Mutating a minibinder against a putative fungal glycoside hydrolase

The target is a putative glycoside hydrolase from the Diatrypaceae. Its site is a largely nonpolar surface formed by the N-terminal helix, a second helical stretch and nearby loops.

Target sequence: MAIFKSILLAISAATLAASSPVGNYNINDKTAHVARAGPILYSGPWQSFPGADTWLSYDQLFETNRPFMAMTGSTAGDIEKIDVAVRAISASVGVPANVLLSIIMQESHGNVGAPVTSSPEGIPTGGLMQCYGCPGYEGQYNLSQDQINGMIQGGAEHYKGNMANWGNSGDPSTIYPALREYNSGNVNADNLSDGRGATPEYVSDVSQRLGGWAD

Starting binder, 92 residues: MAEFRSRREAFEYLRRNAREIALIVRRGIDNLDEVEEELLRRLPGLSPEDREELRELFEALRRIRRERDLSDQEFRVVVMAAFAEGLERLRR

In silico complex, binder last:
């Protein structure tokens, strides 16, 4: 079987995607609207982080992140089901779709088979959003739409609750403190990179994912 | 390594090694010669035809980077898309 011929044929498609409006990552305009080559560490209150004018649309972010999700082991079918789930759950729960996708990429890189951690009481922390009490399917792929929906629903509801604590808007004044709360449970509003025992860079990294950074 | 006799066997091989391949590619993305060499070393059991195809792939990537004048991030996306599509083609 000629493994690398399949990859070689994909180069033309990837080249076209890189130049297309949907998958266009041409940054000839780096001085105007550029996602950074790698994440830097922002700190301070939400005003010190990238503004909403740096955010890409959900469609742009999904296409940027698609190959990174695929390289985790998630199949094309799994990834299309993530797209369906994010759009539906965003609408029903009230979390912006680009934010929801960015949390998924931060927590699992879109790996539908991401590891599951259980509490001593046997309560899982798992799935695409790595949320407490949420199902996961460690090492499993080709999942059903219901399974993928279930891995996103609880985390979206949790994050929506965090948004409500911070003004319940779609702009950075809500989105960034709610991200801090999602990761750490506690928020130092004067410095969103104060991790409170969790991941200090969480808000900084997710804010840049919204601008097109991917890993 | 045994010859890849079926589409399913080739896919399973890539699936088992996908994290290693992605790590190698990410680490050496600015030095394609190094990535190519490390893939050849870490993916034992490749036929002479498989090795030639890998060489062709990396020559095509070098051409794209040179001709398109891509930033590091743009090139990372192109490379990851190429490998991701290759894996998907083996599933079809």
């Amino acid at each position: 079987m000629a493994i690398f011929k399949s990859i070689l044929l994909a180069i033309s498609a990837a080249t076209l995607a890189a130049s297309s409006p949907v998958g266009n990552y041409n940054i000839n305009d780096k001085t105007a609207h550029v996602a950074r080559a790698g994440p830097i560490l922002y700190s301070g209150p939400w005003q010190s982080f990238p503004g909403a004018d740096t955010w890409l649309s959900y469609d742009q972010l999904f296409e940027t992140n698609r190959p990174f999700m695929a390289m985790t082991g998630s199949t094309a079918g799994d990834i299309e089901k993530i797209d369906v789930a994010v759009r539906a759950i965003s609408a029903s729960v009230g979390v912006p779709a680009n934010v929801l996708l960015s949390i998924i990429m931060q927590e699992s890189h879109g790996n539908v088979g991401a590891p599951v951690t259980s509490s001593p009481e046997g309560i899982p922390t798992g799935g695409l959003m790595q949320c407490y009490g949420c199902p996961g399917y460690e090492g499993q792929y080709n999942l059903s739409q219901d399974q993928i929906n279930g891995m996103i629903q609880g985390g979206a509801e949790h994050y929506k609750g965090n948004m409500a604590n911070w003004g319940n808007s779609g702009d950075p004044s809500t989105i960034y403190p709610a991200l801090r709360e999602y990761n750490s449970g506690n928020v130092n509003a004067d410095n969103l990179s104060d991790g409170r025992g969790a991941t200090p860079e969480y808000v900084s990294d997710v804010s840049q994912r919204l601008g097109g950074w991917a890993d | 390594m045994a010859e890849f006799r079926s589409r399913r066997e080739a896919f399973e091989y890539l699936r088992r090694n996908a994290r290693e391949i992605a790590l190698i590619v990410r680490r050496g993305i600015d030095n394609l010669d190094e990535v190519e060499e490390e893939l050849l070393r870490r993916l034992p059991g490749l036929s002479p035809e498989d090795r030639e195809e890998l060489r062709e792939l990396f020559e095509a990537l070098r051409r794209i980077r040179r001709e398109r004048d891509l930033s590091d991030q743009e090139f990372r996306v192109v490379v990851m898309a190429a490998f991701a599509e290759g894996l998907e083609r083996l599933r079809r």

All structures and binding changes here are computed, not measured in a laboratory. Each design is compared with the parent sequence, the best one so far. Mutations are always in the binder.

1. Glu85, in helix 4, rests against target Ala10. If you tried Glu85Met, what would you expect for binding? A predicted decline. Methionine reaches target Ala10, Ala13 and Ala14, so the contacts don't explain the loss; perhaps glutamate's charge suits this spot.

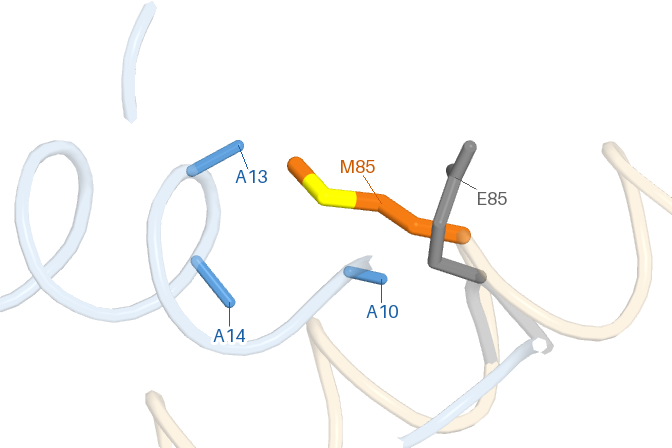
Glu85Met beside target Ala10, Ala13 and Ala14, with the old side chain gray, the new one orange and target residues blue. The close-ups each come from a single predicted structure, whose polar contacts are dashed; the discussion ignores those that don't recur across predictions.

2. In helix 4, Val78 grazes target Ala14 and Ala18, while Ala82 skims the target's Ile7, Ala10, Ile11 and Ala14. Would Val78Lys + Ala82Pro hurt the modelled grip? Yes, severely. No reliable placement emerges. Proline may distort the helix, or lysine may bring charge against a nonpolar face.

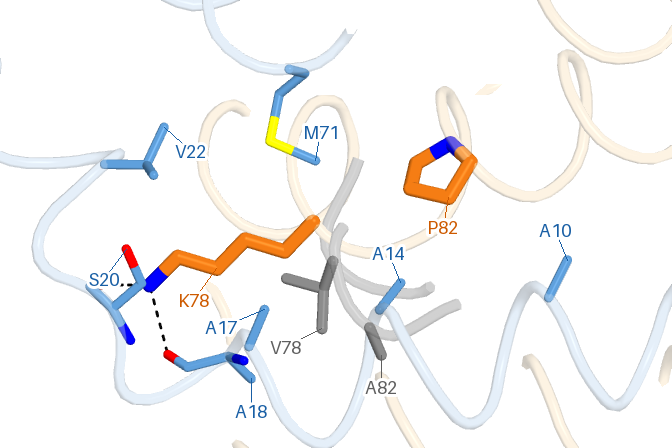
Val78Lys + Ala82Pro near target Ala10, Ala14 and Ala18.

3. Leu61, in helix 3, meets target Ile11, and Leu87, in helix 4, brushes target Met71. Is predicted binding impaired by Leu61Tyr + Leu87Glu? Yes, greatly. The binder has no dependable position. Tyrosine's bulk or glutamate's charge could each disturb these greasy contacts.

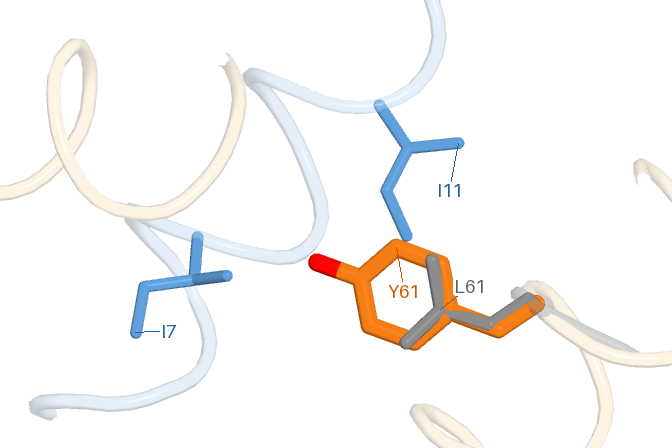
Leu61Tyr, laid onto the earlier design's pose, with target Ile7 and Ile11.

4. Asp50, in helix 3, lies loosely by target Met1, Ile3 and Phe4. Is Asp50Leu predicted to be the better binder? Yes, and it becomes the parent sequence. Leucine settles against target Phe4, probably a better partner for that ring than a carboxylate. The binder shifts, bringing its Val78 onto target Ile11 as its Leu57 and Ile64 leave that residue.

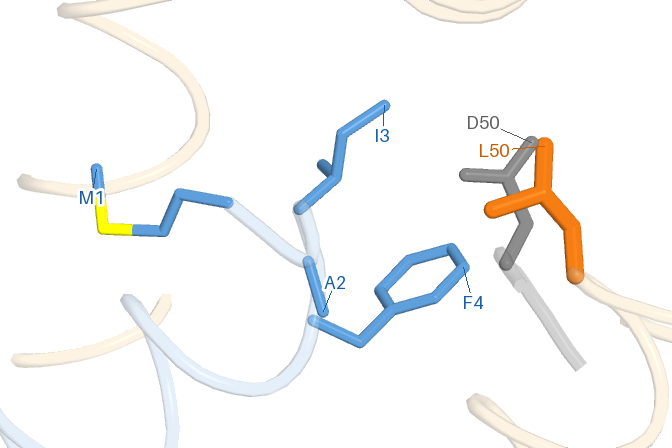
Asp50Leu with target Met1, Ala2, Ile3 and Phe4.

5. Ala22, in helix 1, touches target Met71, while Glu56, in helix 3, has no lasting target contact. Briefly, what does Ala22Phe + Glu56Tyr do to predicted binding? It impairs it badly. The complex cannot be modelled with confidence. A ring may not fit where alanine sat, though the tyrosine could also be responsible.

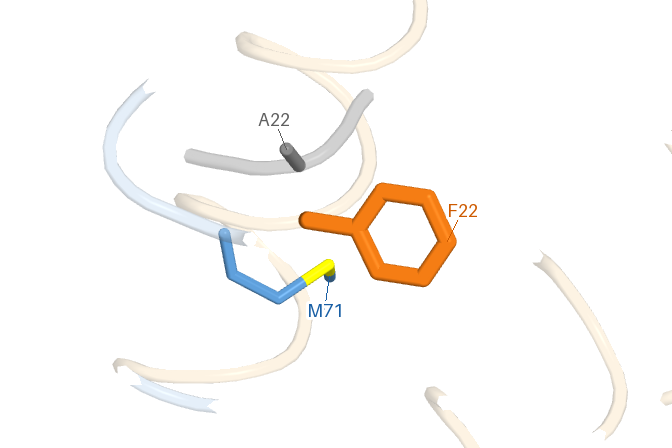
Ala22Phe, laid onto the earlier design's pose, with target Met71.

6. Leu14, in helix 1, contacts target Ile3 and Phe4, and Leu87 now leans on target Met71. What would you anticipate from Leu14Phe + Leu87Met? Improved predicted binding, so both enter the parent sequence. Phe14 keeps target Phe4 and Met87 keeps target Met71. Helix 1 resettles, with Arg15 on target Thr72, Ala18 on target Met71 and Ala22 on target Phe68. Aromatic pairing or methionine's flexibility may help, but their effects can't be separated.

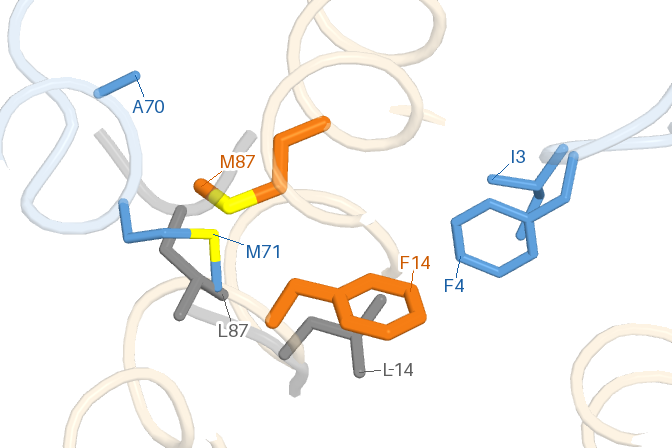
Leu14Phe + Leu87Met, with the old binder laid onto the new pose, near target Ile3, Phe4 and Met71.

7. In helix 4, Glu74 just reaches target Ser20, and Glu85 lies against target Ile7 and Ala10. Would Glu74Leu + Glu85Thr weaken the predicted hold? Yes, sharply. No trustworthy arrangement is found. Both replacements of Glu85 accompany losses, suggesting that glutamate is useful there, although Leu74 may contribute here.

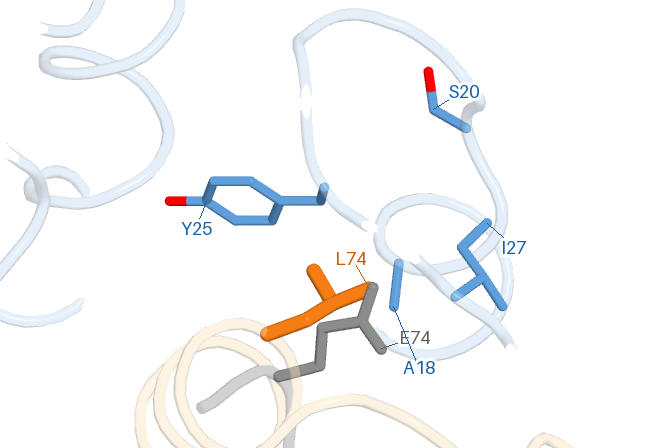
Glu74Leu near target Ala18, Ser20, Tyr25 and Ile27.

8. Also in helix 4, Met87 contacts target Met71 and Arg89 contacts target Ile7. Is computed binding impaired by Met87Leu + Arg89Glu? Yes, heavily. Leu87 retains target Met71, but Glu89 only grazes target Ser6, and helix 1 loses the contacts gained in design 6. Glutamate may lack arginine's reach, or restoring leucine may undo the earlier fit.

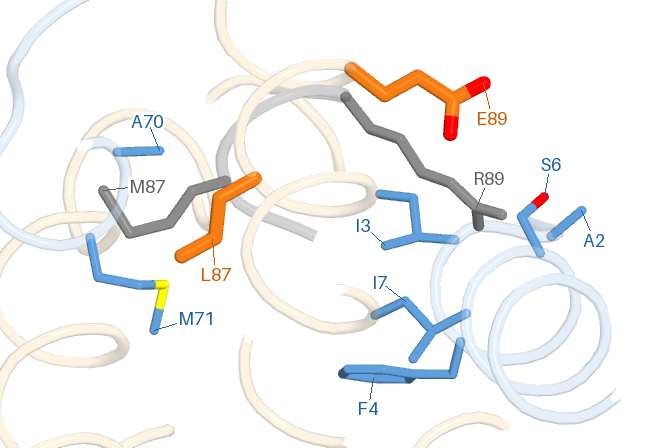
Met87Leu + Arg89Glu with target Ser6, Ile7 and Met71.

9. Glu53, in helix 3, touches target Ala2 and Phe4 and hydrogen-bonds to the backbone of target Ile3 and Phe4. Arg68, in a loop, brushes target Leu16. Is Glu53Asp + Arg68Gly predicted to bind better? No, far worse. Asp53 meets only target Lys5, Gly68 has no stable partner, and the binder moves. Aspartate is probably too short for those hydrogen bonds, and glycine may also loosen the loop.

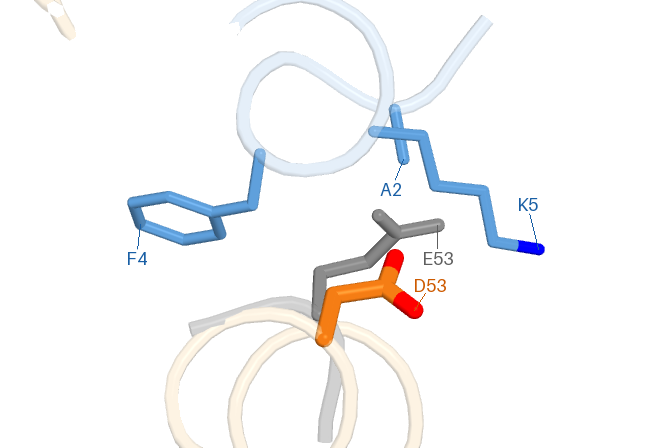
Glu53Asp, with the old binder laid onto the new pose, beside target Ala2, Phe4 and Lys5.

10. Arg15, in helix 1, lies along target Thr72 and Gly73. In short, how does Arg15His affect modelled binding? It weakens it greatly. Histidine scarcely reaches target Gly73, and the displaced binder loses Ala22's contact with target Phe68. Arginine's length and flat tip likely suit this edge of the site.

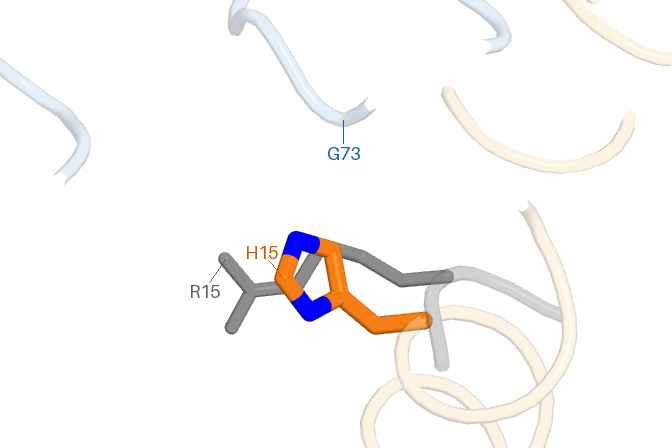
Arg15His, with the old binder laid onto the new pose, beside target Gly73.

11. Arg76, in helix 4, hydrogen-bonds to the backbone of target Ala214. If you tried Arg76Asp, what would you expect? A steep predicted decline. The binder's placement becomes uncertain. Aspartate cannot donate that hydrogen bond, and it may be repelled by target Asp215.

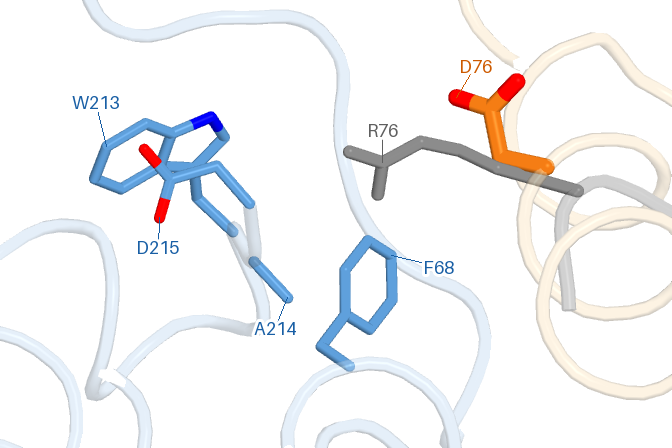
Arg76Asp near target Trp213, Ala214 and Asp215.

12. Leu90, late in helix 4, rests on target Ile3. Would Leu90Ile hurt the predicted grip? Yes, by a wide margin. Isoleucine still touches target Ile3, but the binder shifts, losing Glu53's hydrogen bond to that residue and Arg15's contact with target Thr72. Branching close to the backbone may disturb the helix or its fit.

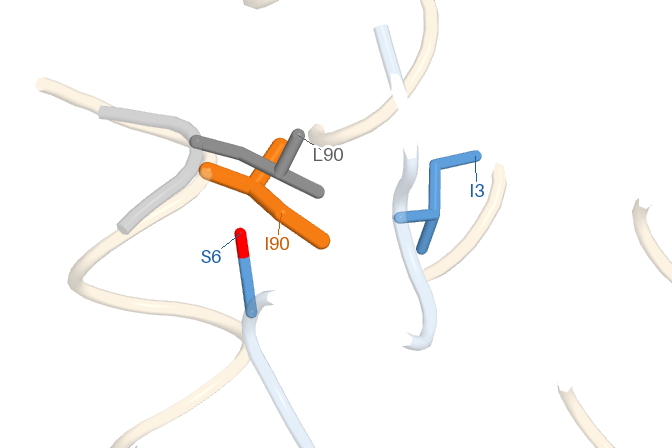
Leu90Ile, with the old binder laid onto the new pose, near target Ile3 and Ser6.

13. In helix 4, Ala84 sits against target Pro67, and Arg89 against target Ile7. Is predicted binding impaired by Ala84Val + Arg89Asp? Yes, drastically. No convincing complex results. Valine may crowd the proline, and this is the second large loss involving an acid at position 89, though neither tests it alone.

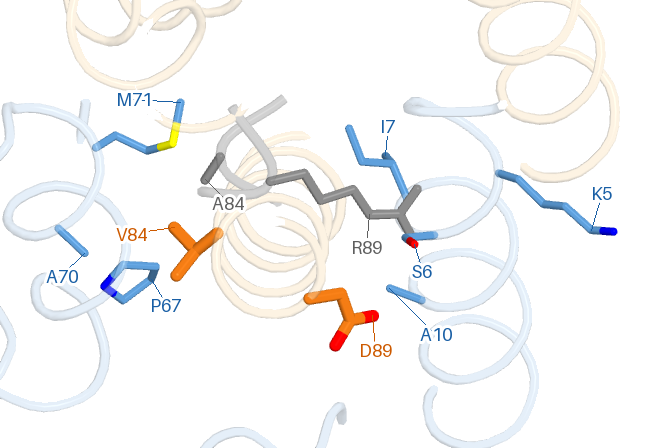
Ala84Val + Arg89Asp with target Ser6, Ile7, Pro67 and Met71.

14. Leu57, in helix 3, meets target Phe4, while Met80, in helix 4, nestles among target Pro67, Phe68 and Met71. Is Leu57Tyr + Met80Tyr the better predicted binder? No, it is much worse. The model cannot place it reliably. Either rigid ring could overfill a space suited to an aliphatic side chain.

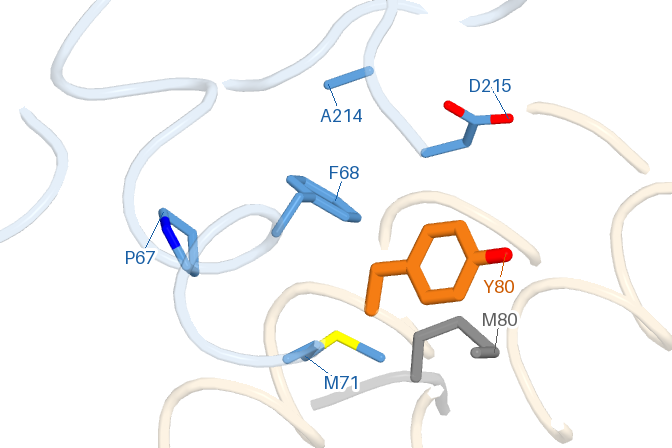
Met80Tyr with target Pro67, Phe68 and Met71.

15. Arg15 borders target Thr72 and Gly73, and Leu57 touches target Phe4. Briefly, what does Arg15Lys + Leu57Val mean for predicted binding? A major loss. Val57 reaches target Phe4, Ile7 and Leu8 as the binder shifts, but Lys15 finds no steady partner. Together with design 10, this suggests that position 15 needs arginine's shape as well as its charge, though valine may share the blame.

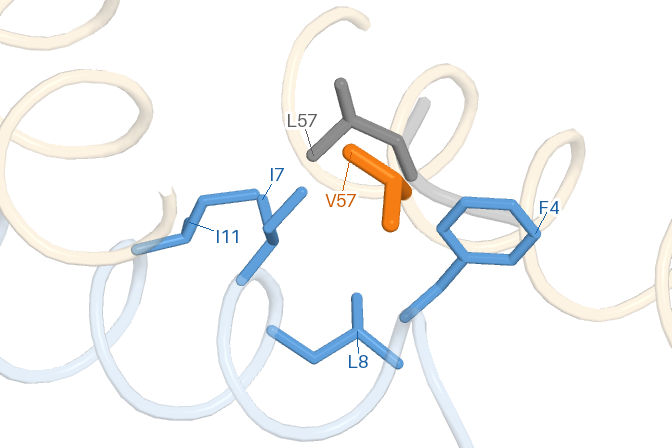
Leu57Val with target Phe4, Ile7, Leu8 and Ile11.

16. Leu43, in a loop, makes no consistent target contact, and Phe83, in helix 4, presses on target Met71. What would you anticipate from Leu43Phe + Phe83Leu? Improved predicted binding, and both are kept. Phe43 stays off the target, and Leu83 only skims target Met71, which binder Ala84 now contacts. Binder Phe14 and Arg91 lose target Phe4 and Thr75, respectively. The contacts don't clearly explain the gain; repacking within the binder is one possibility.

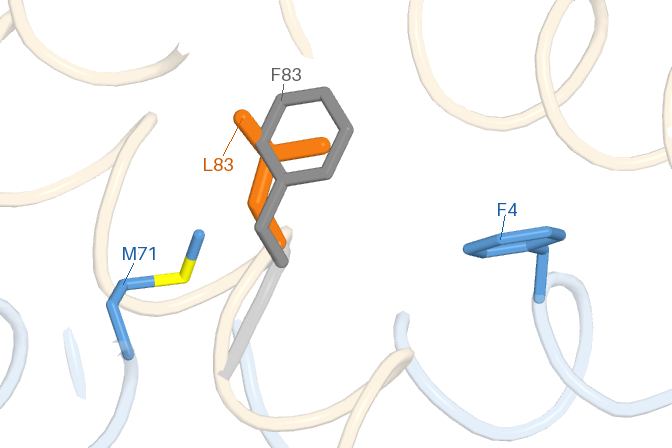
Phe83Leu with target Phe4 and Met71.

Design 16 is the best overall, with a confidently modelled interface and far better predicted binding than the start. It carries Leu14Phe + Leu43Phe + Asp50Leu + Phe83Leu + Leu87Met.

Final sequence: MAEFRSRREAFEYFRRNAREIALIVRRGIDNLDEVEEELLRRFPGLSPELREELRELFEALRRIRRERDLSDQEFRVVVMAALAEGMERLRR

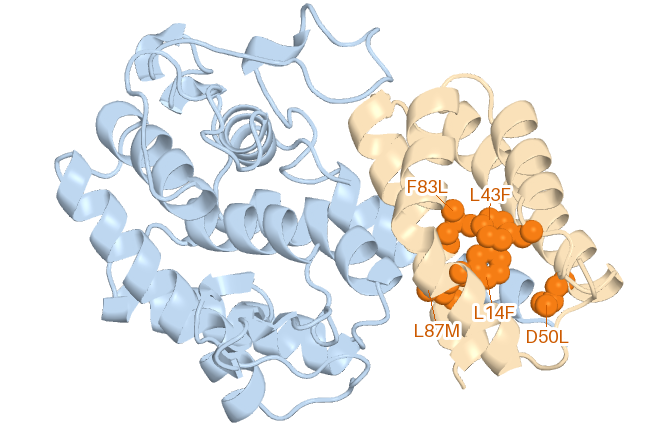
The whole final complex, with the target pale blue, the binder pale orange and side chains that differ from the start as orange spheres.

For this target, the predictions favor closely fitted nonpolar side chains over two patches. Target Pro67, Phe68 and Met71 are covered by the binder's Met80, Met87, Ile21 and small alanines at 18, 22, 81 and 84. The target's N-terminal helix takes binder Leu54 and Leu57 at Phe4, Leu90 at Ile3, and Ile64 and Val78 at Ile11. Leucine is favored over aspartate at binder position 50, although it is not among the final contacts.

Around these patches, the predictions favor long charged side chains. Binder Glu53 and Arg76 hydrogen-bond to the target backbone, Arg15 lies along target Thr72 and Gly73, and Glu85 and Arg89 flank the target's N-terminal helix. Binder Arg19 and Asp30 form salt bridges with target Asp215 and Arg36, respectively, though neither is tested by mutation.

The clearest changes to avoid, each tested alone, are Arg15His, Arg76Asp, Leu90Ile and, less severely, Glu85Met. Paired mutations also caution against large rings at tight contacts, proline within helix 4, charge against the nonpolar patches, a shorter side chain at 53 and an acid at 89.